# Designing a minibinder against a DUF600 protein

A histidine projects from a strand of the target, a DUF600 domain-containing protein from Comamonadaceae. The starting design, an 86-residue minibinder, rests its third helix against this histidine and pairs a short strand of its own with the target's backbone.

Target sequence: MEHPTPESQQLLLALCQALRQDPGLIAPGAAWHKLIVVGVQGKGHSRMYGYRFDAQGEDEAVSPDDGHAQDALRHLQQAMQAEHPAGRAWQACLIRLGSDGRFGVEFEYDNAQRWAVTPANYQQRVQEFAHMPV

Starting binder sequence: NKKSYERLKKALEKLRKLAKKLAKAKDDEEREEIIKELIKVLEKYKENIENPDDEEYFEILKITLFWILLAPGGAKRLGVKIIPEN

Predicted complex (target, then binder):
Amino acid sequence: MEHPTPESQQLLLALCQALRQDPGLIAPGAAWHKLIVVGVQGKGHSRMYGYRFDAQGEDEAVSPDDGHAQDALRHLQQAMQAEHPAGRAWQACLIRLGSDGRFGVEFEYDNAQRWAVTPANYQQRVQEFAHMPV
Amino acid sequence: NKKSYERLKKALEKLRKLAKKLAKAKDDEEREEIIKELIKVLEKYKENIENPDDEEYFEILKITLFWILLAPGGAKRLGVKIIPEN
Repeated sequence: MEHPTPESQQLLLALCQALRQDPGLIAPGAAWHKLIVVGVQGKGHSRMYGYRFDAQGEDEAVSPDDGHAQDALRHLQQAMQAEHPAGRAWQACLIRLGSDGRFGVEFEYDNAQRWAVTPANYQQRVQEFAHMPV
Repeated sequence: NKKSYERLKKALEKLRKLAKKLAKAKDDEEREEIIKELIKVLEKYKENIENPDDEEYFEILKITLFWILLAPGGAKRLGVKIIPEN
């Protein structure tokens, strides 16, 4: 089967909707062009953070204001794990969301820190995110 | 490890409360005092590290503190949720 399951497709759509509706990620009325969100699913916790870019490329570091996006991400992870032939769960994901409705997602199974933003790397990391196409 | 998990949970709760106070700080002096309290949460946690889970969780707390300072508009939830382990 070349298509993801209906459940995974629905959960990914729900995740994107939750991201667009989170006022911490996209402030009501804010002009925005691209949102980059990283989700990290760890033992007993989840982390979600990101950067919002306007049409001029100006960035703002953001994090979710409520728990709906993180719940949606957890549900997606659980469904993808259940579908995985070896029972593996990804450890991090990067979600690219455009104001025009396009989106992309990438999952990391082996390195939870692949897209980490730290005091040592944050200036470089934000430039990497700024240049990512949706 | 339930003991490590409970230590992480308590530390995150303290960080959440302080991040909410930071978002409401009226001037730089209040902000600095709250930042000192945030740092103390991490210092206290570090004193109680007993195992590799505690070490991993300390790294999460350090990144969480950095993100609180970087993204104050979203500080209310910190972008971290606790998920119970069975």

All structures and outcomes here come from comparing computed models, not from measurements. Each design makes substitutions in the baseline, the best binder so far, which changes only when a design improves on it.

## 1. A75L

Problem: A colleague thinks A75L binds more poorly than the baseline. Does the prediction agree?

Solution: Yes, predicted binding is weaker. The binder's Ala75 sits in a loop and only grazes the target's Ser63. With leucine, the binder has no reliable placement, which may mean the loop lacks room for a larger side chain.

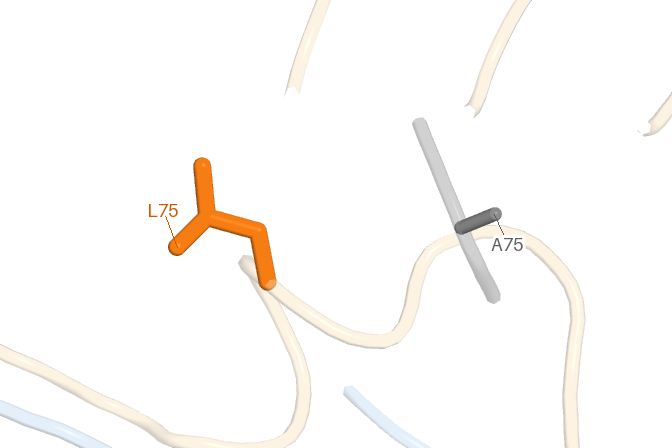
A75L is laid onto the baseline's pose, with the old side chain gray and the new one orange; target residues, blue in other close-ups, are too distant to appear. Dashes in these pictures mark polar contacts in a single prediction; a bond that most other predictions lack is treated as absent in the text.

## 2. V80S and K81Q

Problem: How does binding shift, if at all, with V80S and K81Q?

Solution: Predicted binding shifts downward. In the binder's strand, Val80 rests against the target's Arg47, while Lys81 pairs with the backbone of target Ser46 and forms a salt bridge to target Asp71. The variant finds no dependable binding position. It gives up both a strand-favoring side chain and a charge, so neither substitution can be blamed alone.

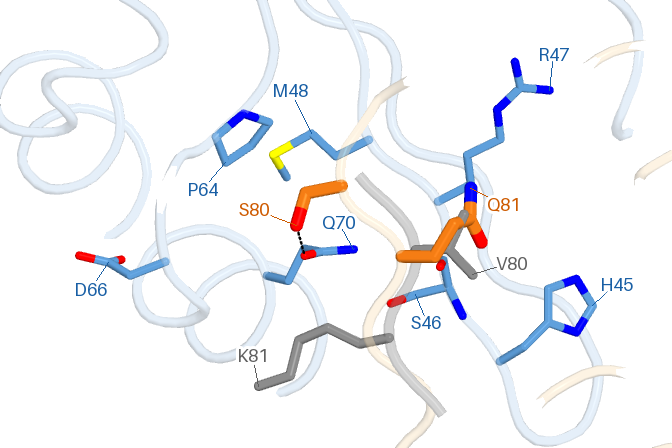
V80S and K81Q are shown with target residues including Ser46, Arg47, Met48 and Gln70.

## 3. K81N

Problem: How does K81N change binding?

Solution: It leaves predicted binding about as it is. The binder's Asn81 keeps the backbone bond to target Ser46 and the contact with target Gln70. The salt bridge disappears, but so does a positive charge near the target's Arg74, and these effects may offset each other.

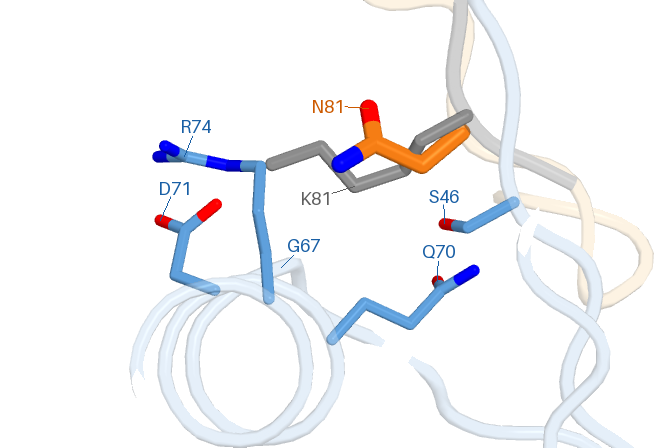
K81N appears beside the target's Ser46, Gln70, Asp71 and Arg74.

## 4. K81L

Problem: What's the verdict on K81L?

Solution: Neutral, with modelled binding essentially unchanged. Leucine also preserves the contacts with the target's Ser46 and Gln70. Since polar and nonpolar replacements both serve, this position probably contributes mainly through its backbone. That casts suspicion on V80S in design 2, without proving it responsible.

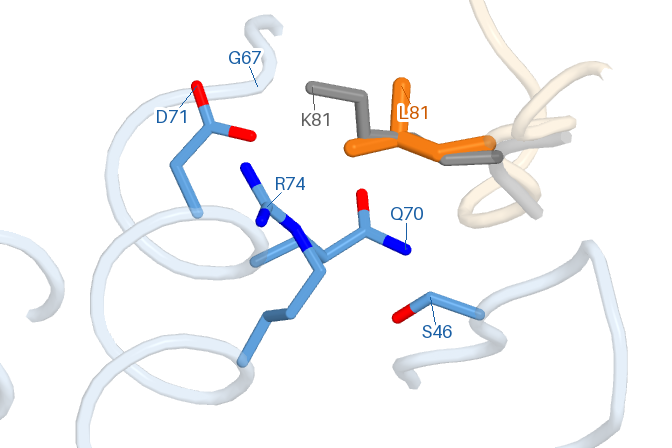
K81L appears beside the target's Ser46, Gln70, Asp71 and Arg74.

## 5. L15I

Problem: Is it true, as a colleague suggests, that L15I weakens binding?

Solution: No, predicted binding is comparable. Neither leucine nor isoleucine at this position in the binder's first helix keeps steady contact with the target. A backbone hydrogen bond from binder Gly74 to target Ser63 drops out at no evident cost.

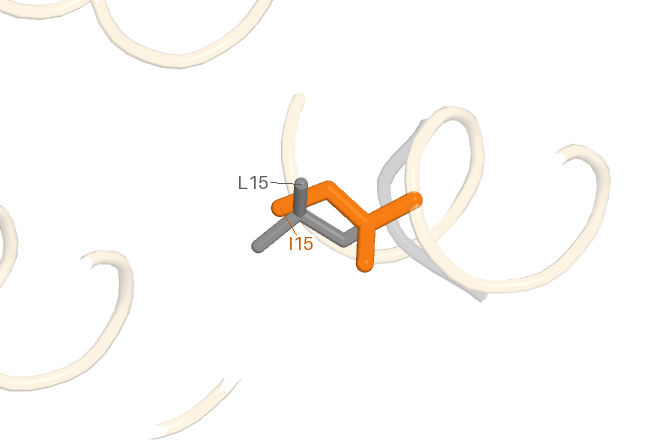
L15I is shown with no target residue near enough to draw.

## 6. I83P

Problem: Which way, if either, does I83P shift binding?

Solution: Downward, in the prediction. Just beyond the binder's strand, Ile83 makes a backbone hydrogen bond with the target's Gly44 and lies against its His45 and Arg74. With proline, the complex becomes uncertain. Proline lacks an amide hydrogen and restricts the backbone, so it plausibly disrupts this pairing.

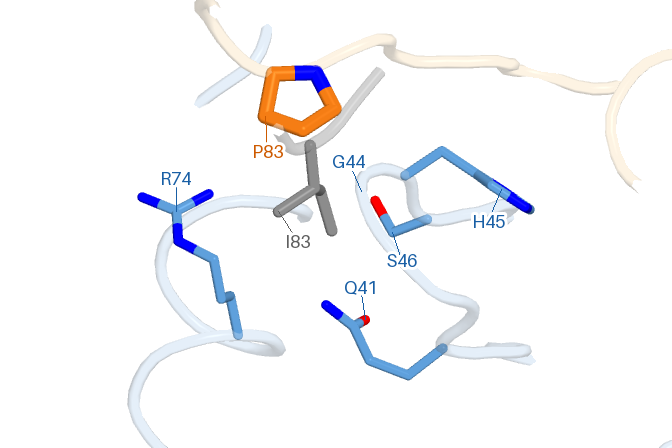
I83P is shown among target residues including Gly44, His45 and Arg74.

## 7. D53L and I82S

Problem: Briefly, what do D53L and I82S do to binding?

Solution: They erode predicted binding. Asp53, in the binder's third helix, has no steady target partner in the baseline, and Ile82, in its strand, only brushes the target's Gly44 and His45. The variant cannot be placed reliably. These sparse contacts do not explain the loss or single out either substitution.

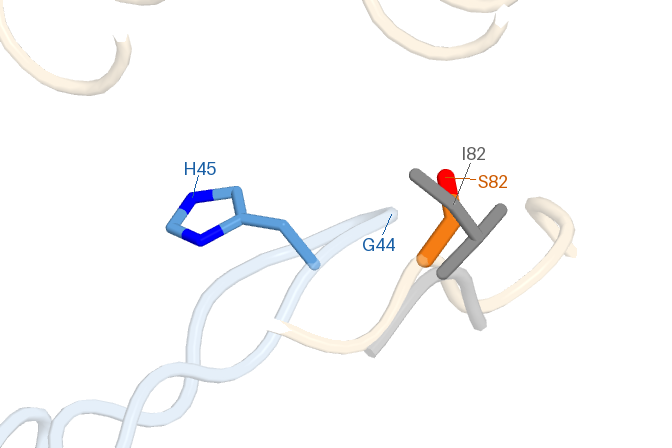
I82S is shown near the target's Gly44 and His45.

## 8. I82Q

Problem: What's the verdict on I82Q?

Solution: Unfavorable, with weaker predicted binding. Replacing the binder's Ile82 alone is enough to leave the docking uncertain, despite its faint contact with the target. Its hydrophobic, beta-branched side chain may hold the binder's strand in shape, a job that glutamine and serine would both do less well.

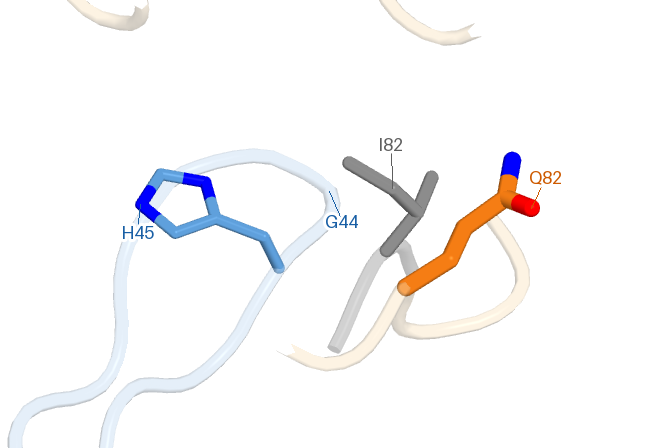
I82Q is shown near the target's Gly44 and His45.

## 9. W67T

Problem: A colleague expects W67T to bind more poorly than the baseline. Is that so?

Solution: Yes, the prediction sides with your colleague. Trp67, in the binder's third helix, spreads across the target's Tyr49, Gly50, Tyr51, Ala61 and Val117 and hydrogen-bonds to the backbone of its Val62. Threonine yields no convincing complex, probably because it is far too small to cover this largely nonpolar patch.

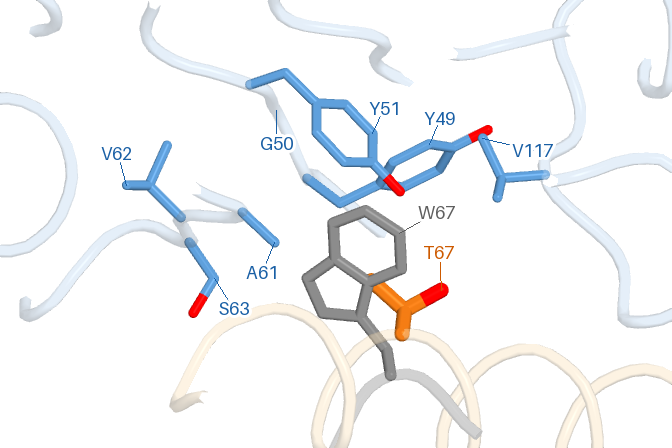
W67T is shown with target residues including Tyr49, Tyr51, Ala61, Val62 and Val117.

## 10. G74M

Problem: Can you tell how binding shifts, if at all, with G74M?

Solution: Computed binding shifts downward. The binder's Gly74 lies in a loop, where its backbone hydrogen-bonds to the target's Ser63. With methionine, the binder's position is unresolved. Glycine permits tight turns and close approaches, and a long side chain may obstruct either.

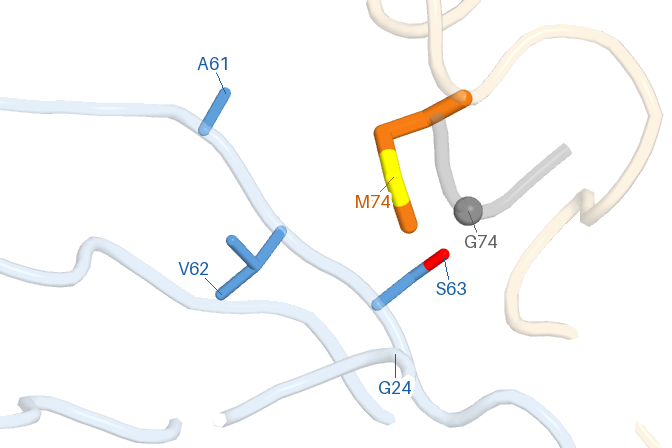
G74M appears with the target's Gly24, Ala61, Val62 and Ser63.

## 11. I63L

Problem: In short, how does I63L affect binding?

Solution: It boosts predicted binding. In the binder's third helix, Ile63 touches the target's Arg47 and Thr118, whereas leucine keeps only Arg47. Binder Lys81 gains a hydrogen bond to the backbone of target Gly67, and binder Gly74 loses its bond to target Ser63. This exchange does not clearly explain the gain, though leucine's greater preference for helices may help. I63L joins the baseline.

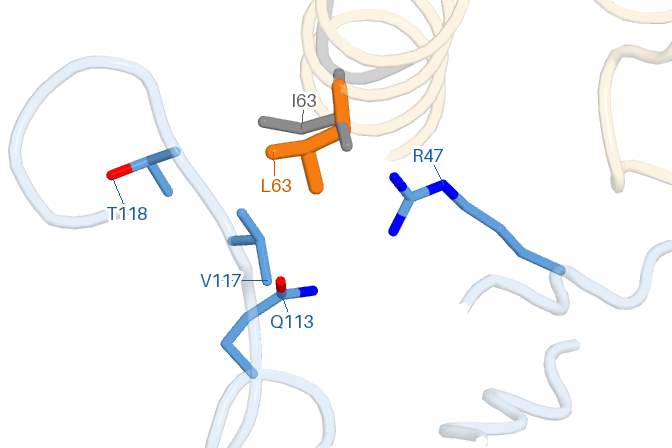
I63L appears with the target's Arg47, Gln113, Val117 and Thr118.

## 12. I83Q

Problem: What's the verdict on I83Q?

Solution: Neutral, as predicted binding hardly moves. The binder's Gln83 retains the backbone bond to target Gly44 and still leans on target Arg74. It trades contact with the target's His45 for a hydrogen bond to its Ser46, apparently an even exchange. The baseline keeps isoleucine.

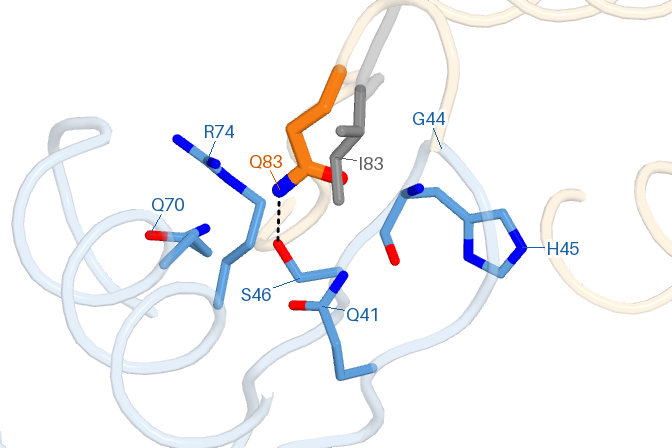
I83Q is shown with target residues including Gly44, His45, Ser46 and Arg74.

## 13. I60N and I83Y

Problem: Is a colleague correct that I60N with I83Y binds more poorly than the baseline?

Solution: No, it is predicted to bind far more strongly. In the binder's third helix, Ile60 simply rests against the target's His45, while asparagine keeps that contact and adds a hydrogen bond. At binder position 83, tyrosine gives up His45 but retains the target's Gly44 and Arg74, adding hydrogen bonds to its Asp71 and the backbone of its Gln70. The bond from binder Lys81 to target Gly67 is lost.

Both substitutions offer hydrogen-bonding groups to a polar surface, which likely suits it better than hydrocarbon alone. Their contributions cannot be separated, and both are carried forward.

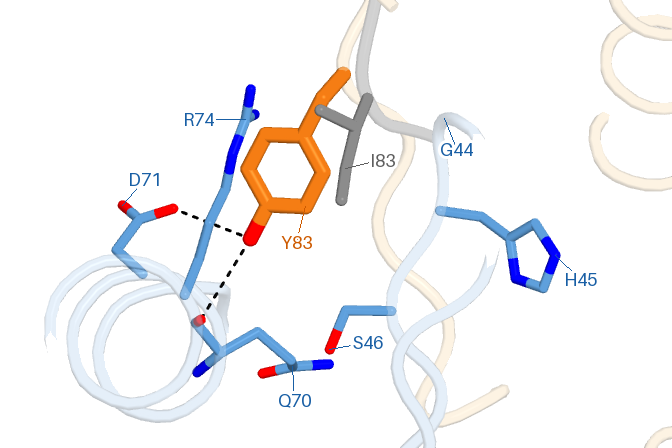
I83Y is shown with target residues including Gly44, Gln70, Asp71 and Arg74.

## 14. L70W and R77Y

Problem: How, if at all, do L70W and R77Y shift binding?

Solution: Predicted binding shifts sharply downward. At position 70 in the binder's third helix, tryptophan touches the target's Tyr122 just as leucine does. In the following loop, replacing Arg77 removes a salt bridge to target Asp65, although the tyrosine's backbone bonds to target Ser63. Binder Trp67 also loses its bond to target Val62, and binder Ala71 leaves target Ala61. Lost charge pairing, crowding by the larger rings, or both could be responsible.

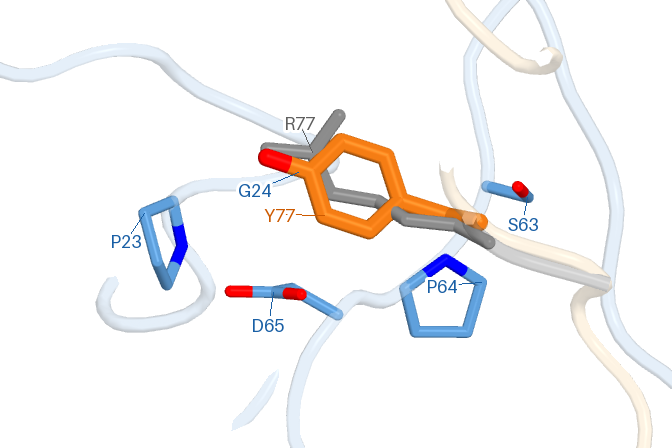
R77Y is shown with target residues including Gly24, Ser63, Pro64 and Asp65.

## 15. Y5Q

Problem: What does Y5Q do to binding?

Solution: It strengthens modelled binding. Tyr5, in the binder's first helix, only skims the target's Gly44, whereas glutamine hydrogen-bonds to that residue's backbone. A flexible amide probably reaches this backbone more easily than a rigid ring. Meanwhile, binder Arg77 loses its salt bridge to target Asp65 and meets target Asp66, so that bridge seems dispensable here. Y5Q enters the baseline.

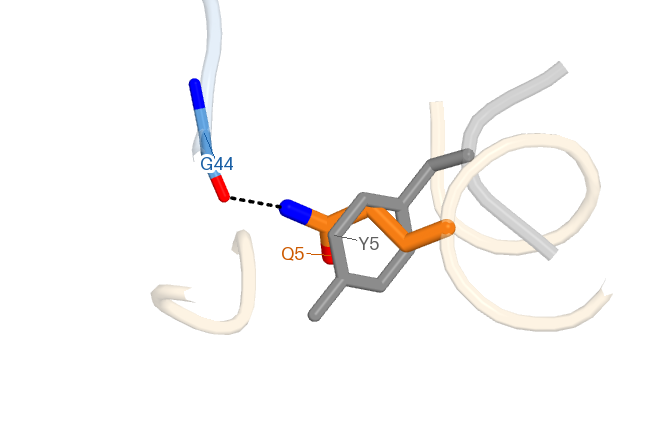
Y5Q appears beside the target's Gly44.

## 16. T64K

Problem: What's the verdict on T64K?

Solution: Strongly unfavorable, with much weaker predicted binding. Thr64, in the binder's third helix, lightly touches the target's Arg47. With lysine, no trustworthy arrangement of the complex emerges. A long, positive side chain beside that arginine could cause both crowding and repulsion.

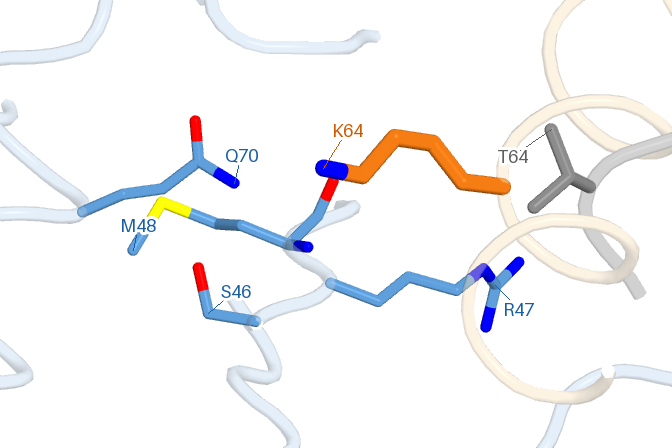
T64K is laid onto the baseline's pose, near the target's Ser46, Arg47, Met48 and Gln70.

## 17. E59I and E85L

Problem: A colleague believes E59I with E85L weakens binding. Do you agree?

Solution: Yes, predicted binding falls. Glu59, in the binder's third helix, has no steady target contact, and isoleucine just reaches the target's Gln113. Near the binder's end, Leu85 lies against target Lys43, which Glu85 only grazes. Despite added packing elsewhere, binder Glu56 loses its hydrogen bond to the backbone of that lysine. This loss, or the removal of negative charge, may outweigh the new contacts, but neither substitution is tested alone.

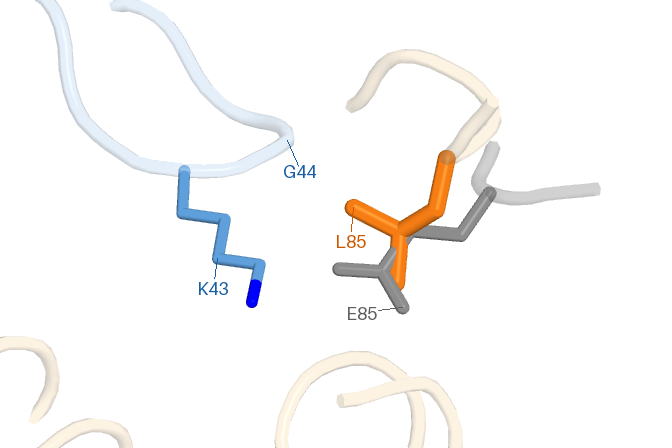
E85L appears beside the target's Lys43 and Gly44.

## 18. A71S

Problem: Does binding shift with A71S, and if so, how?

Solution: Predicted binding does not shift appreciably. In the loop after the binder's third helix, serine keeps alanine's contact with target Ala61 and adds a hydrogen bond to its backbone. The bond may only repay the cost of stripping water from the hydroxyl. The baseline keeps alanine.

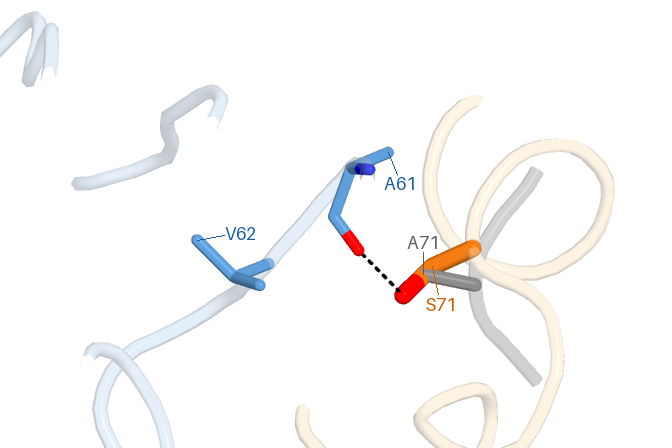
A71S appears beside the target's Ala61 and Val62.

## The resulting binder

The best overall is design 15, which carries Y5Q, I60N, I63L and I83Y. Its interface is modelled with confidence, and its predicted binding is far better than that of the starting design.

Final binder sequence: NKKSQERLKKALEKLRKLAKKLAKAKDDEEREEIIKELIKVLEKYKENIENPDDEEYFENLKLTLFWILLAPGGAKRLGVKIYPEN

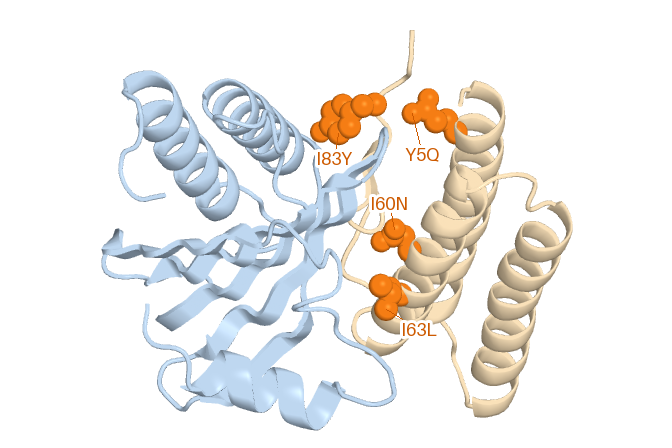
The whole final complex shows the target in pale blue and the binder in pale orange, with side chains that differ from the start as orange spheres.

## What this target wants from a binder

The predictions favor backbone pairing of the binder's Gly79, Lys81 and Tyr83 with the target's Met48, Ser46 and Gly44. Binder position 81 accepts varied side chains, while hydrophobic, beta-branched residues appear preferable at 82 and possibly 80. Alongside, the binder's third helix supplies large aromatics: Trp67 covers the target's Tyr49 to Tyr51, and Phe66 meets the target's Val117 to Pro119 and Tyr122. Leucine is favored over isoleucine at binder position 63.

Around the target's histidine, the predictions favor hydrogen-bonding side chains. Binder Gln5 reaches target Gly44, while binder Asn60 and Tyr83, tested only together, reach target His45 and Asp71.

In the binder, the predictions argue against proline at 83, a small residue at 67, lysine at 64 and bulky side chains at loop positions 74 and 75. They also disfavor combining L70W with R77Y, or replacing both Glu59 and Glu85 with hydrophobic residues.